User: Which surface of the target does this binder cover, and what are the starting sequences?

Reply: It covers a patch with two characters. One side is acidic, with Asp48, Asp50 and Asp82. The other is greasy, with Phe35, Val89, Leu93 and Phe94, and it is edged by the polar or charged residues Ser97, Glu96 and Arg100. The target is the polymerase beta nucleotidyltransferase domain-containing protein from Saganbacteria, and the binder is a nanobody. Nobody has measured binding here: the structures and the effects alike come from a structure prediction model, so whether any variant really binds is unknown.

User: Here are the two chains, each numbered sequentially from its first residue.

Target: MVNPASEKILSDVKVIVLRVILNYLPQKNVFIFLFGSQVSKEEFSASDIDVGLLCDDKVDNSILVKIKDEIAEKVRTLRHIDLIDFNTVNDKLFLESALRRIIIWHETPKSKIYLDNLKKRLGV

Starting binder: DVQLVESGGGLVQPGGSLRLSCAASESIFRGGRMAWYRQGPGEQRELVAVIDSGGRTNYADSVKGRFTISRDNAKNMVYLLMSNLRPEDTAVYYCNRPYHNPWGQGTQVTVSS

In silico complex, binder last:
């Protein structure tokens, strides 16, 4: 269940997260999505905001750290932002759990197939 | 700061049971997805059970029906109830948030007659 205050916080977080990611990854086709508890009917408390990121390949670790640091600096909520580069995901079990339900935050014509390709590669 | 403490391991006979506990700091646990992993001798660490913030679970085929992951959000605790243990379950067991560092020290489970 999502109340109006939680929806506002999530919307504000989305704007900041998208801005930061796209600034660090200009000219990239990225697929960005919300997963986990924030898309669940049973969410009533402060929980992590789980954000998935997919490019055509793994994001360089030094860039990913900068993205995470800037998001943490700019987002002013009690909730932690858990950003995962899904090109690093190699556990079928995790992927199945994460993808039970998602909300797409950003995609391009090219990037919208990246998640399906990952699912195919891991047999999900 | 110690952020993850696994406990409850030990020596148990085949067919026996153990309950593992994981105390996680609020910064690791706080309403997020948690998991149990294991690493046997000479093997890579593998994911065995996942629980999301809403309590929904998923299990590796090798442990499905025998292991139960659970959580207590008020105490920042994650548990793994292991039943009908087999020698191949022998491993160091770790809890963590998936794709997160650092790891705790783990807790040893040895299934042997």
């Amino acid at each position: 269940m999502v109340n109006p205050a939680s929806e506002k916080i999530l919307s504000d977080v989305k704007v900041i997260v998208l801005r930061v990611i796209l600034n660090y990854l200009p000219q990239k086709n990225v697929f960005i999505f919300l997963f986990g508890s924030q898309v669940s009917k049973e969410e009533f408390s402060a929980s992590d905001i789980d954000v998935g990121l997919l490019c055509d390949d793994k994001v360089d670790n030094s860039i990913l750290v900068k993205i995470k640091d800037e998001i943490a600096e700019k987002v002013r909520t009690l909730r932690h932002i858990d950003l995962i580069d899904f090109n690093t995901v190699n556990d079928k079990l995790f992927l199945e759990s994460a993808l039970r339900r998602i909300i797409i935050w950003h995609e391009t014509p090219k990037s919208k197939i990246y998640l399906d390709n990952l699912k195919k590669r891991l047999g999900v | 700061d110690v952020q993850l403490v696994e406990s409850g391991g030990g020596l148990v006979q085949p067919g026996g049971s153990l309950r593992l506990s994981c105390a996680a700091s609020e910064s690791i646990f706080r309403g997020g997805r948690m998991a149990w992993y294991r690493q046997g001798p000479g093997e890579q660490r593998e994911l065995v059970a996942v629980i999301d913030s809403g309590g929904r679970t998923n299990y590796a085929d090798s442990v499905k029906g025998r292991f139960t992951i659970s959580r207590d959000n008020a105490k920042n605790m994650v548990y793994l109830l292991m039943s009908n243990l087999r020698p191949e379950d022998t491993a160091v067991y770790y809890c963590n948030r998936p794709y997160h560092n650092p790891w705790g020290q783990g807790t040893q489970v040895t299934v042997s007659s």

In this starting reference, the binder's Arg33 in CDR1 pairs with the target's Asp50, Arg97 in CDR3 pairs with Asp48 and Asp82, and Tyr99 in CDR3 lies against Val89 and Phe94. What does the variant p.Arg30Tyr + p.Tyr59Leu do?

Reply: Its predicted binding is far weaker, so the reference stays. In the reference, Arg30 in CDR1 uses its side chain to hydrogen-bond the backbone of the target's Leu78, and it also rests on His80. Tyr59 in CDR2 only grazes Leu93. The model can't place the variant reliably, so there are no new contacts to read. A likely factor is the loss of a positive charge beside an acidic patch, though the two swaps aren't separated here.

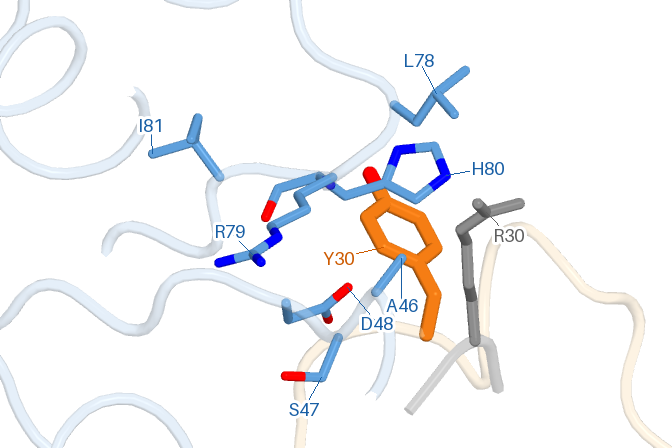
Close-up of p.Arg30Tyr laid onto the earlier design's pose, with the old side chain in gray, the new one in orange and target residues including Asp48, Leu78 and His80 in blue. Each close-up shows one of several predicted models, with close polar atoms joined by dashes; a bond that most other predictions lack is treated as absent in the text.

User: Next, CDR2. What happens with p.Asp52Asn + p.Asn58Met?

Reply: This pair is expected to hurt badly, and the reference is unchanged. Asn58 packs against the target's Leu93 and hydrogen-bonds Glu96, while Asp52 sits loosely near Arg100. Again the variant has no dependable predicted pose. Methionine can't replace the hydrogen bond that asparagine makes, and Asn52 gives up a negative charge near an arginine. Either change could contribute, and the pair doesn't say which matters more.

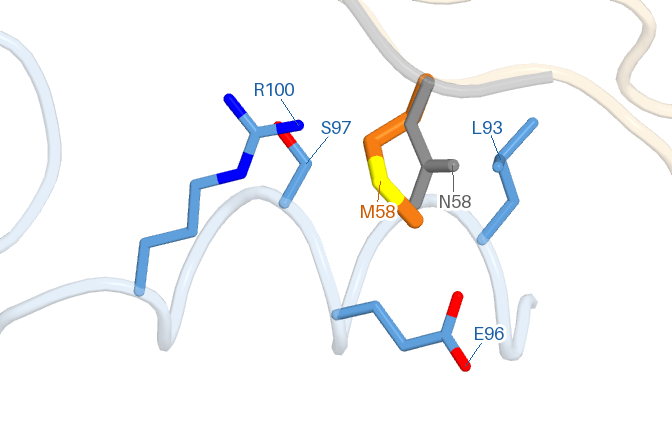
Close-up of p.Asn58Met laid onto the earlier design's pose, near the target's Leu93, Glu96, Ser97 and Arg100.

User: Now p.Arg33Tyr + p.Thr57Ala, which gives up the charge facing Asp50. How does it fare?

Reply: It scores above the reference and replaces it. Arg33 had a salt bridge to the target's Asp50 and packed on Phe35 and Phe94. Tyr33 loses the salt bridge but lies against Phe35, Gly36, Phe94 and Ser97. Thr57, in CDR2, only brushed Arg100, and Ala57 has no steady contact. Elsewhere, Arg30 now forms a salt bridge and a backbone-to-backbone hydrogen bond with Asp48. The aromatic ring probably suits the phenylalanines around position 33, although the swaps came together.

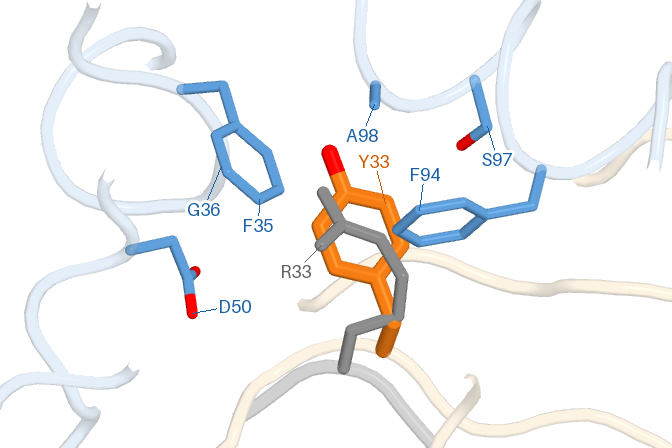
Close-up of p.Arg33Tyr beside the target's Phe35, Gly36, Asp50, Phe94, Ser97 and Ala98.

User: Beside that tyrosine is Gly32, which touches nothing steadily. What about p.Gly32Ser?

Reply: A predicted gain, and this variant becomes the reference. Ser32 packs on the target's Gly36, and its side chain hydrogen-bonds Ser37, at both backbone and side chain, as well as the side chain of Asp50. Tyr33 also picks up a bond to the backbone of Ser97, and Asn58 one to Glu96. Since this is a single swap, the gain can be credited to it. The likely reason is that a small hydroxyl group gives a polar spot something to bond with.

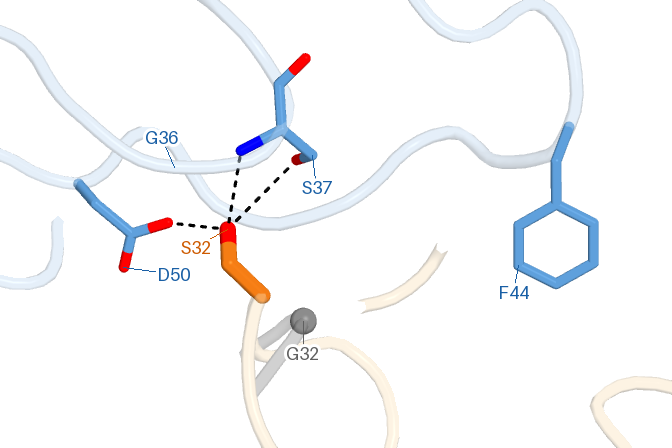
Close-up of p.Gly32Ser near the target's Gly36, Ser37, Phe44 and Asp50.

User: Suppose two side chains are removed at once, with p.Arg30Gly + p.Tyr99Gly?

Reply: The predicted loss is large, and the reference holds. Arg30 had its salt bridge and backbone bond to the target's Asp48, but Gly30 merely comes near that residue. Tyr99 packed on Val89 and Phe94 and hydrogen-bonded Asn90 and Asp91, whereas Gly99 holds nothing steadily. Glycine has no side chain to supply either charge or an aromatic surface. The damage can't be divided between the two positions.

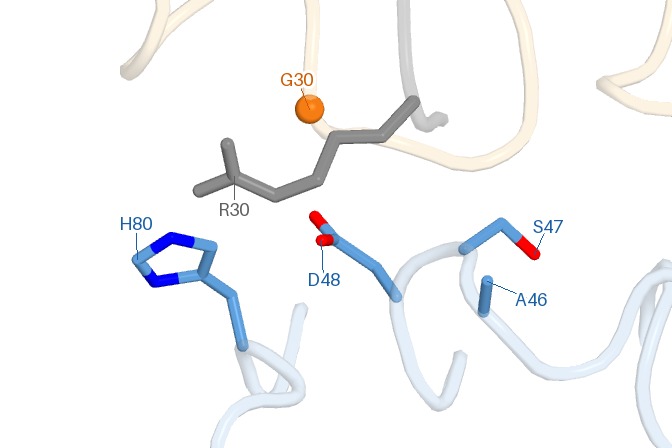
Close-up of p.Arg30Gly around the target's Ala46, Ser47, Asp48 and His80.

User: In CDR2, how does p.Ser53Asn compare?

Reply: There is essentially no predicted change, so it isn't carried forward. Ser53 lies loosely near the target's Ser37 and Phe44, and Asn53 is just as loosely placed near Ser37 and Ser47. One small polar side chain replaces another where neither has a firm contact, which fits the flat result.

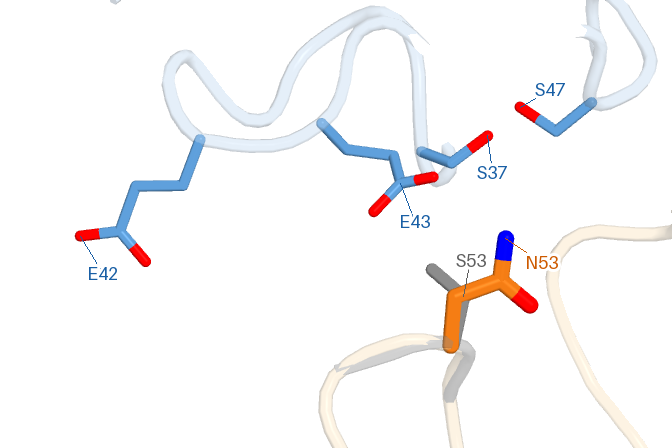
Close-up of p.Ser53Asn near the target's Ser37, Glu42, Glu43 and Ser47.

User: And p.Arg30Lys + p.Tyr59His?

Reply: It scores level with the reference, which is kept. Lys30 retains the backbone-to-backbone bond with the target's Asp48, though the salt bridge no longer appears. His59 grazes Leu93 just as Tyr59 did. Lysine is still positively charged beside the acidic patch, which may be why this swap is tolerated.

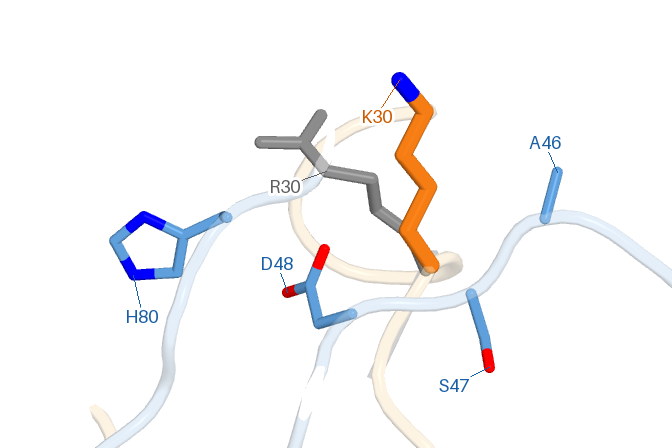
Close-up of p.Arg30Lys near the target's Ala46, Ser47, Asp48 and His80.

User: Position 33 again, with a charge put back: p.Tyr33Lys + p.Gly54Ser?

Reply: Predicted binding drops sharply, and the reference stays. Tyr33 was packed on the target's Phe35, Gly36, Phe94 and Ser97, with a bond to the backbone of Ser97. Gly54, in CDR2, had no steady contact. The model doesn't settle on a pose for the variant. Lysine lacks the aromatic ring that suited the phenylalanines, which is a plausible cause, but p.Gly54Ser isn't ruled out.

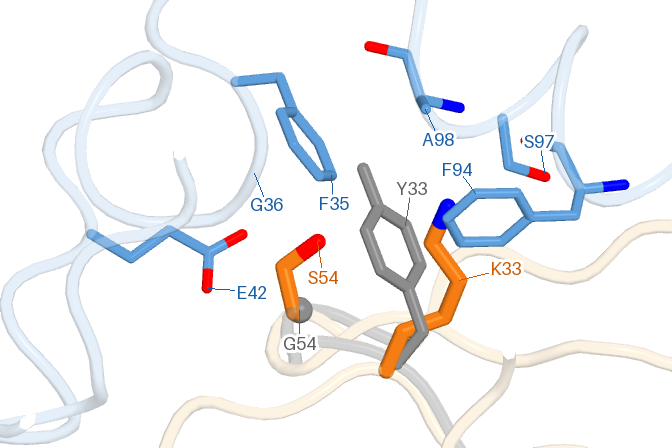
Close-up of p.Tyr33Lys + p.Gly54Ser laid onto the earlier design's pose, near the target's Phe35, Gly36, Glu42, Phe94, Ser97 and Ala98.

User: What if the arginine is moved, in effect, with p.Ser32Arg + p.Arg97Gly?

Reply: This variant is expected to do far worse, so nothing is carried forward. Ser32 had its bonds to the target's Ser37 and Asp50, and Arg97 its salt bridges to Asp48 and Asp82. No trustworthy pose replaces them. Gly97 can't offer the acids a positive charge, and Arg32 is much bulkier than serine. Which swap does more harm remains open.

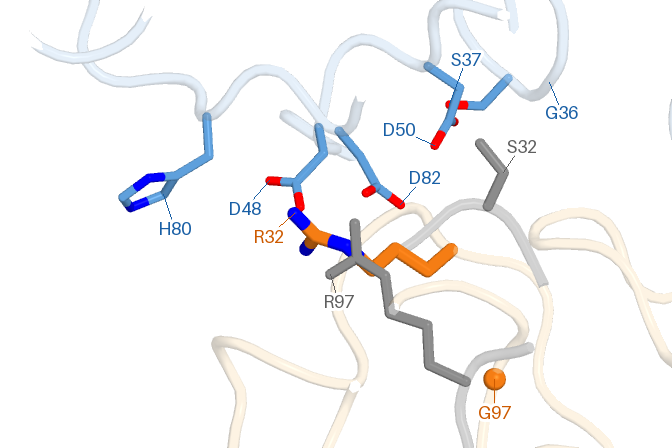
Close-up of p.Ser32Arg + p.Arg97Gly laid onto the earlier design's pose, near the target's Gly36, Ser37, Asp48, Asp50, His80 and Asp82.

User: Then a milder change in CDR3: p.Arg97Lys + p.Pro98Ser?

Reply: It falls far below the reference, which remains. Lys97 keeps the positive charge but only skims the target's Asp48 and Asp82, with no salt bridge to either. Ser98 still packs on Phe94, as Pro98 did. Tyr99 also loses its bonds to the backbones of Asn90 and Asp91. The missing salt bridges are a reasonable suspect, but the swap at Pro98 could also matter.

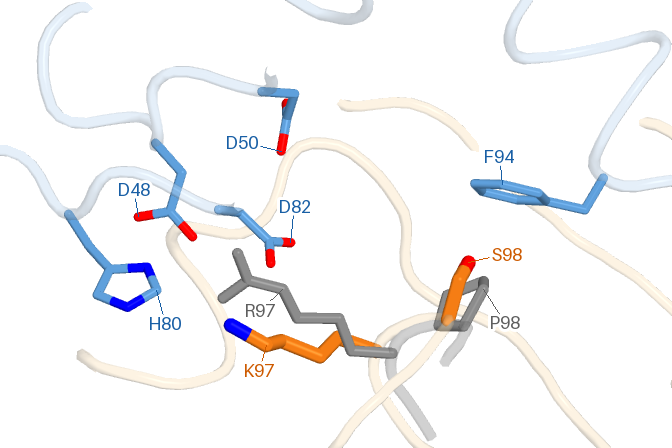
Close-up of p.Arg97Lys + p.Pro98Ser near the target's Asp48, Asp50, His80, Asp82 and Phe94.

User: Back in CDR1, neither Phe29 nor Gly31 has a steady contact with the target. What does p.Phe29Gly + p.Gly31Trp do?

Reply: Predicted binding is stronger, and this variant becomes the new reference. The contacts don't explain why. Gly29 comes only loosely near the target's Phe44 and Ser47, and Trp31 does no more near Asp48. Tyr33 loses its bond to the backbone of Ser97, while Asn58 exchanges its bond to Glu96 for one to Ser97. The two swaps can't be told apart.

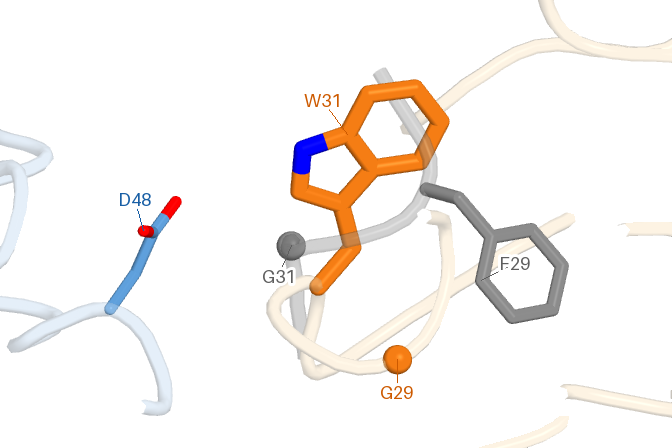
Close-up of p.Phe29Gly + p.Gly31Trp near the target's Asp48, with the old binder laid onto the new pose.

User: On that new reference, how does a large aromatic at position 32 do, as p.Ser32Trp?

Reply: It is expected to hurt, and the reference stands. Trp32 packs on the target's Gly36, Ser37 and Ser40, but the serine's hydrogen bonds to Ser37 and Asp50 are gone. Tyr33 regains its bond to the backbone of Ser97, which evidently doesn't compensate. This is a single swap, so the loss belongs to it. Bulk seems a poor trade for a small polar group here.

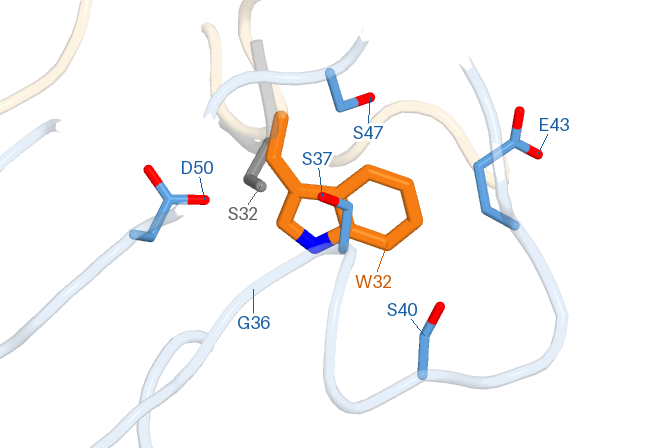
Close-up of p.Ser32Trp near the target's Gly36, Ser37, Ser40, Glu43, Ser47 and Asp50.

User: And p.Arg30Lys by itself?

Reply: No real difference is predicted, and the reference is retained. Lys30 keeps the backbone-to-backbone bond with the target's Asp48 and packs on Ser47, while the arginine's salt bridge to Asp48 disappears. The conserved positive charge probably suffices at this position.

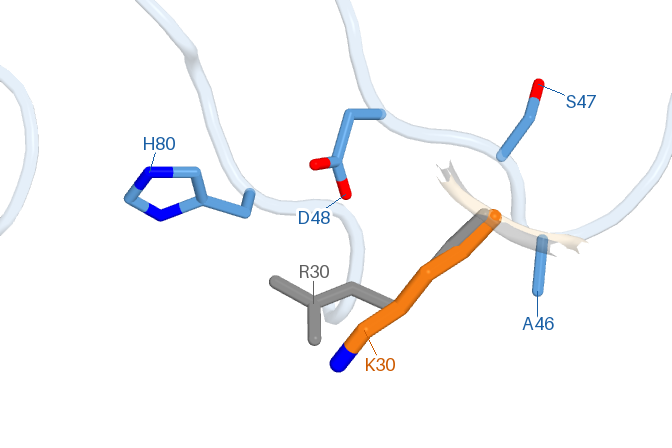
Close-up of p.Arg30Lys, as a single swap, near the target's Ala46, Ser47, Asp48 and His80.

User: What about exchanging sizes and rings with p.Ser32Tyr + p.Tyr99Trp?

Reply: A severe predicted loss, so the reference is unchanged. Tyr32 packs on the target's Gly36, Ser37 and Ser40 without the serine's hydrogen bonds. Trp99 packs on Thr88, Val89, Asn90 and Asp91 and bonds with Thr88, but it loses Phe94 and the tyrosine's bonds to Asn90 and Asp91. The larger ring may simply fit this spot less well, though the swap at position 32 shares the blame.

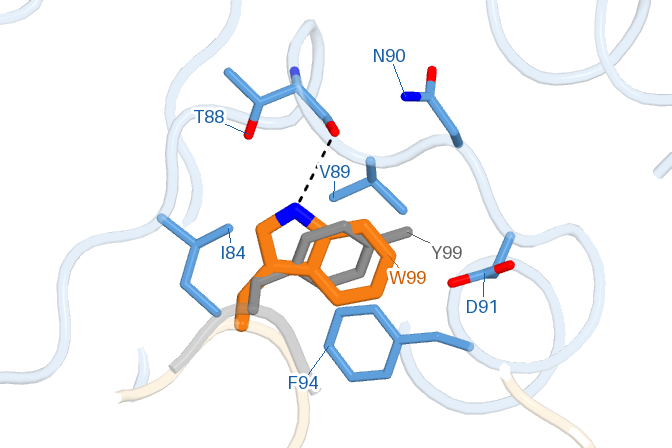
Close-up of p.Tyr99Trp near the target's Ile84, Thr88, Val89, Asn90, Asp91 and Phe94.

User: Arginine was the starting residue at 33. Does p.Tyr33Arg + p.Tyr59Ile work on this background?

Reply: It scores below the reference and isn't kept. Arg33 still packs on the target's Phe94, Ser97 and Ala98 and bonds with Ser97, but it loses Phe35 and Gly36. It also sits close to Arg100, where like charges should repel. Ser32 loses its bonds to Ser37 as well. Ile59 touches Leu93 as lightly as the tyrosine did, so position 33 looks the likelier source, without proof.

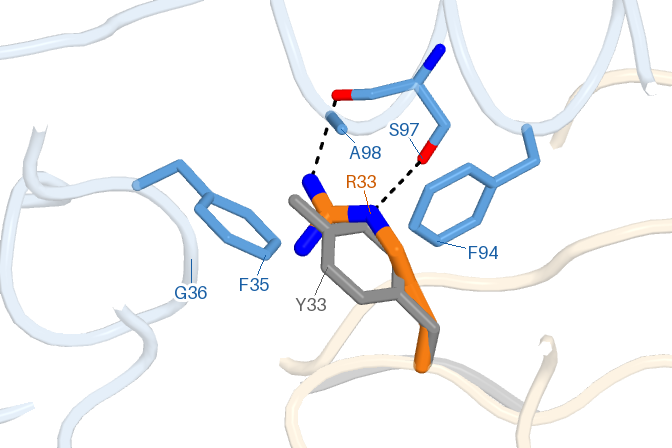
Close-up of p.Tyr33Arg near the target's Phe35, Gly36, Phe94, Ser97 and Ala98.

User: And p.Val50Ser + p.Ser53Pro in CDR2?

Reply: Predicted binding is much weaker, and the reference stays. Val50 packed on the target's Leu93, and Ser50 has no steady contact. Pro53 does gain packing on Ser37. Swapping a greasy side chain for a polar one beside a leucine is a plausible cause, but the proline can't be cleared.

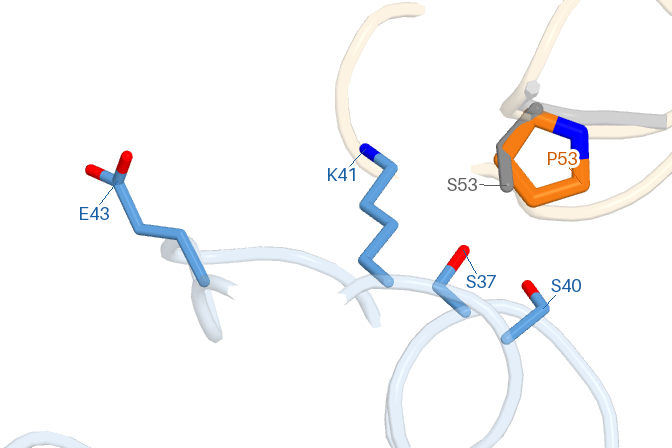
Close-up of p.Ser53Pro near the target's Ser37, Ser40, Lys41 and Glu43.

User: Finally for CDR2, p.Tyr59Phe alone?

Reply: It is predicted to bind about as well as the reference, so it isn't adopted. Phe59 grazes the target's Leu93 exactly as Tyr59 does. The hydroxyl group appears dispensable. Arg30's salt bridge to Asp48 is absent from this model too, with no predicted cost.

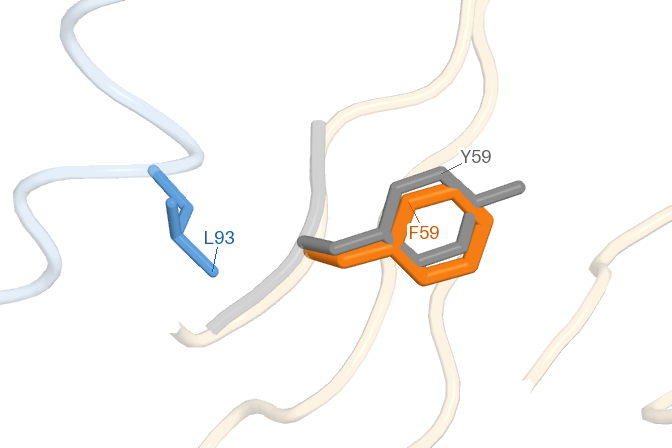
Close-up of p.Tyr59Phe beside the target's Leu93.

User: Which design is best overall, then?

Reply: The one carrying p.Phe29Gly, p.Gly31Trp, p.Gly32Ser, p.Arg33Tyr and p.Thr57Ala. It scores far above the starting binder, and its modelled interface is confident.

Best design: DVQLVESGGGLVQPGGSLRLSCAASESIGRWSYMAWYRQGPGEQRELVAVIDSGGRANYADSVKGRFTISRDNAKNMVYLLMSNLRPEDTAVYYCNRPYHNPWGQGTQVTVSS

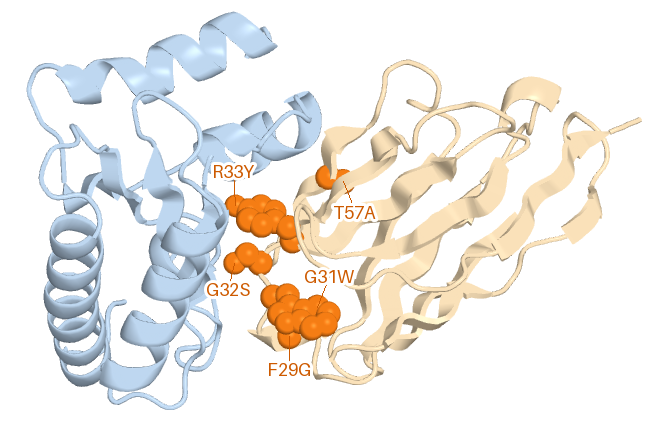
The whole complex, with the target in pale blue, the binder in pale orange and the side chains that differ from the start as orange spheres.

User: So what does this target want from a binder?

Reply: The predictions favor an aromatic tyrosine at 33, against the target's Phe35 and Phe94; arginine and lysine there both appear in losing pairs. Position 32 wants a small hydroxyl side chain facing Ser37 and Asp50. Serine beats glycine and tryptophan in single swaps, so bulk is best avoided.

For the acidic side, keep a positive charge at 30, where lysine does as well as arginine, and keep arginine itself at 97, beside Asp48 and Asp82. Lysine and glycine at 97 were tried only in losing pairs, so that advice is less certain.

On the greasy side, Tyr99 and Val50 look worth keeping, as does Asn58, which adds a hydrogen bond. Their replacements also came only in losing pairs. Positions 53 and 59 are more forgiving: asparagine at 53 and phenylalanine at 59 change little. The gain from Gly29 and Trp31 is worth keeping as a pair, but the contacts offer no rule to draw from it.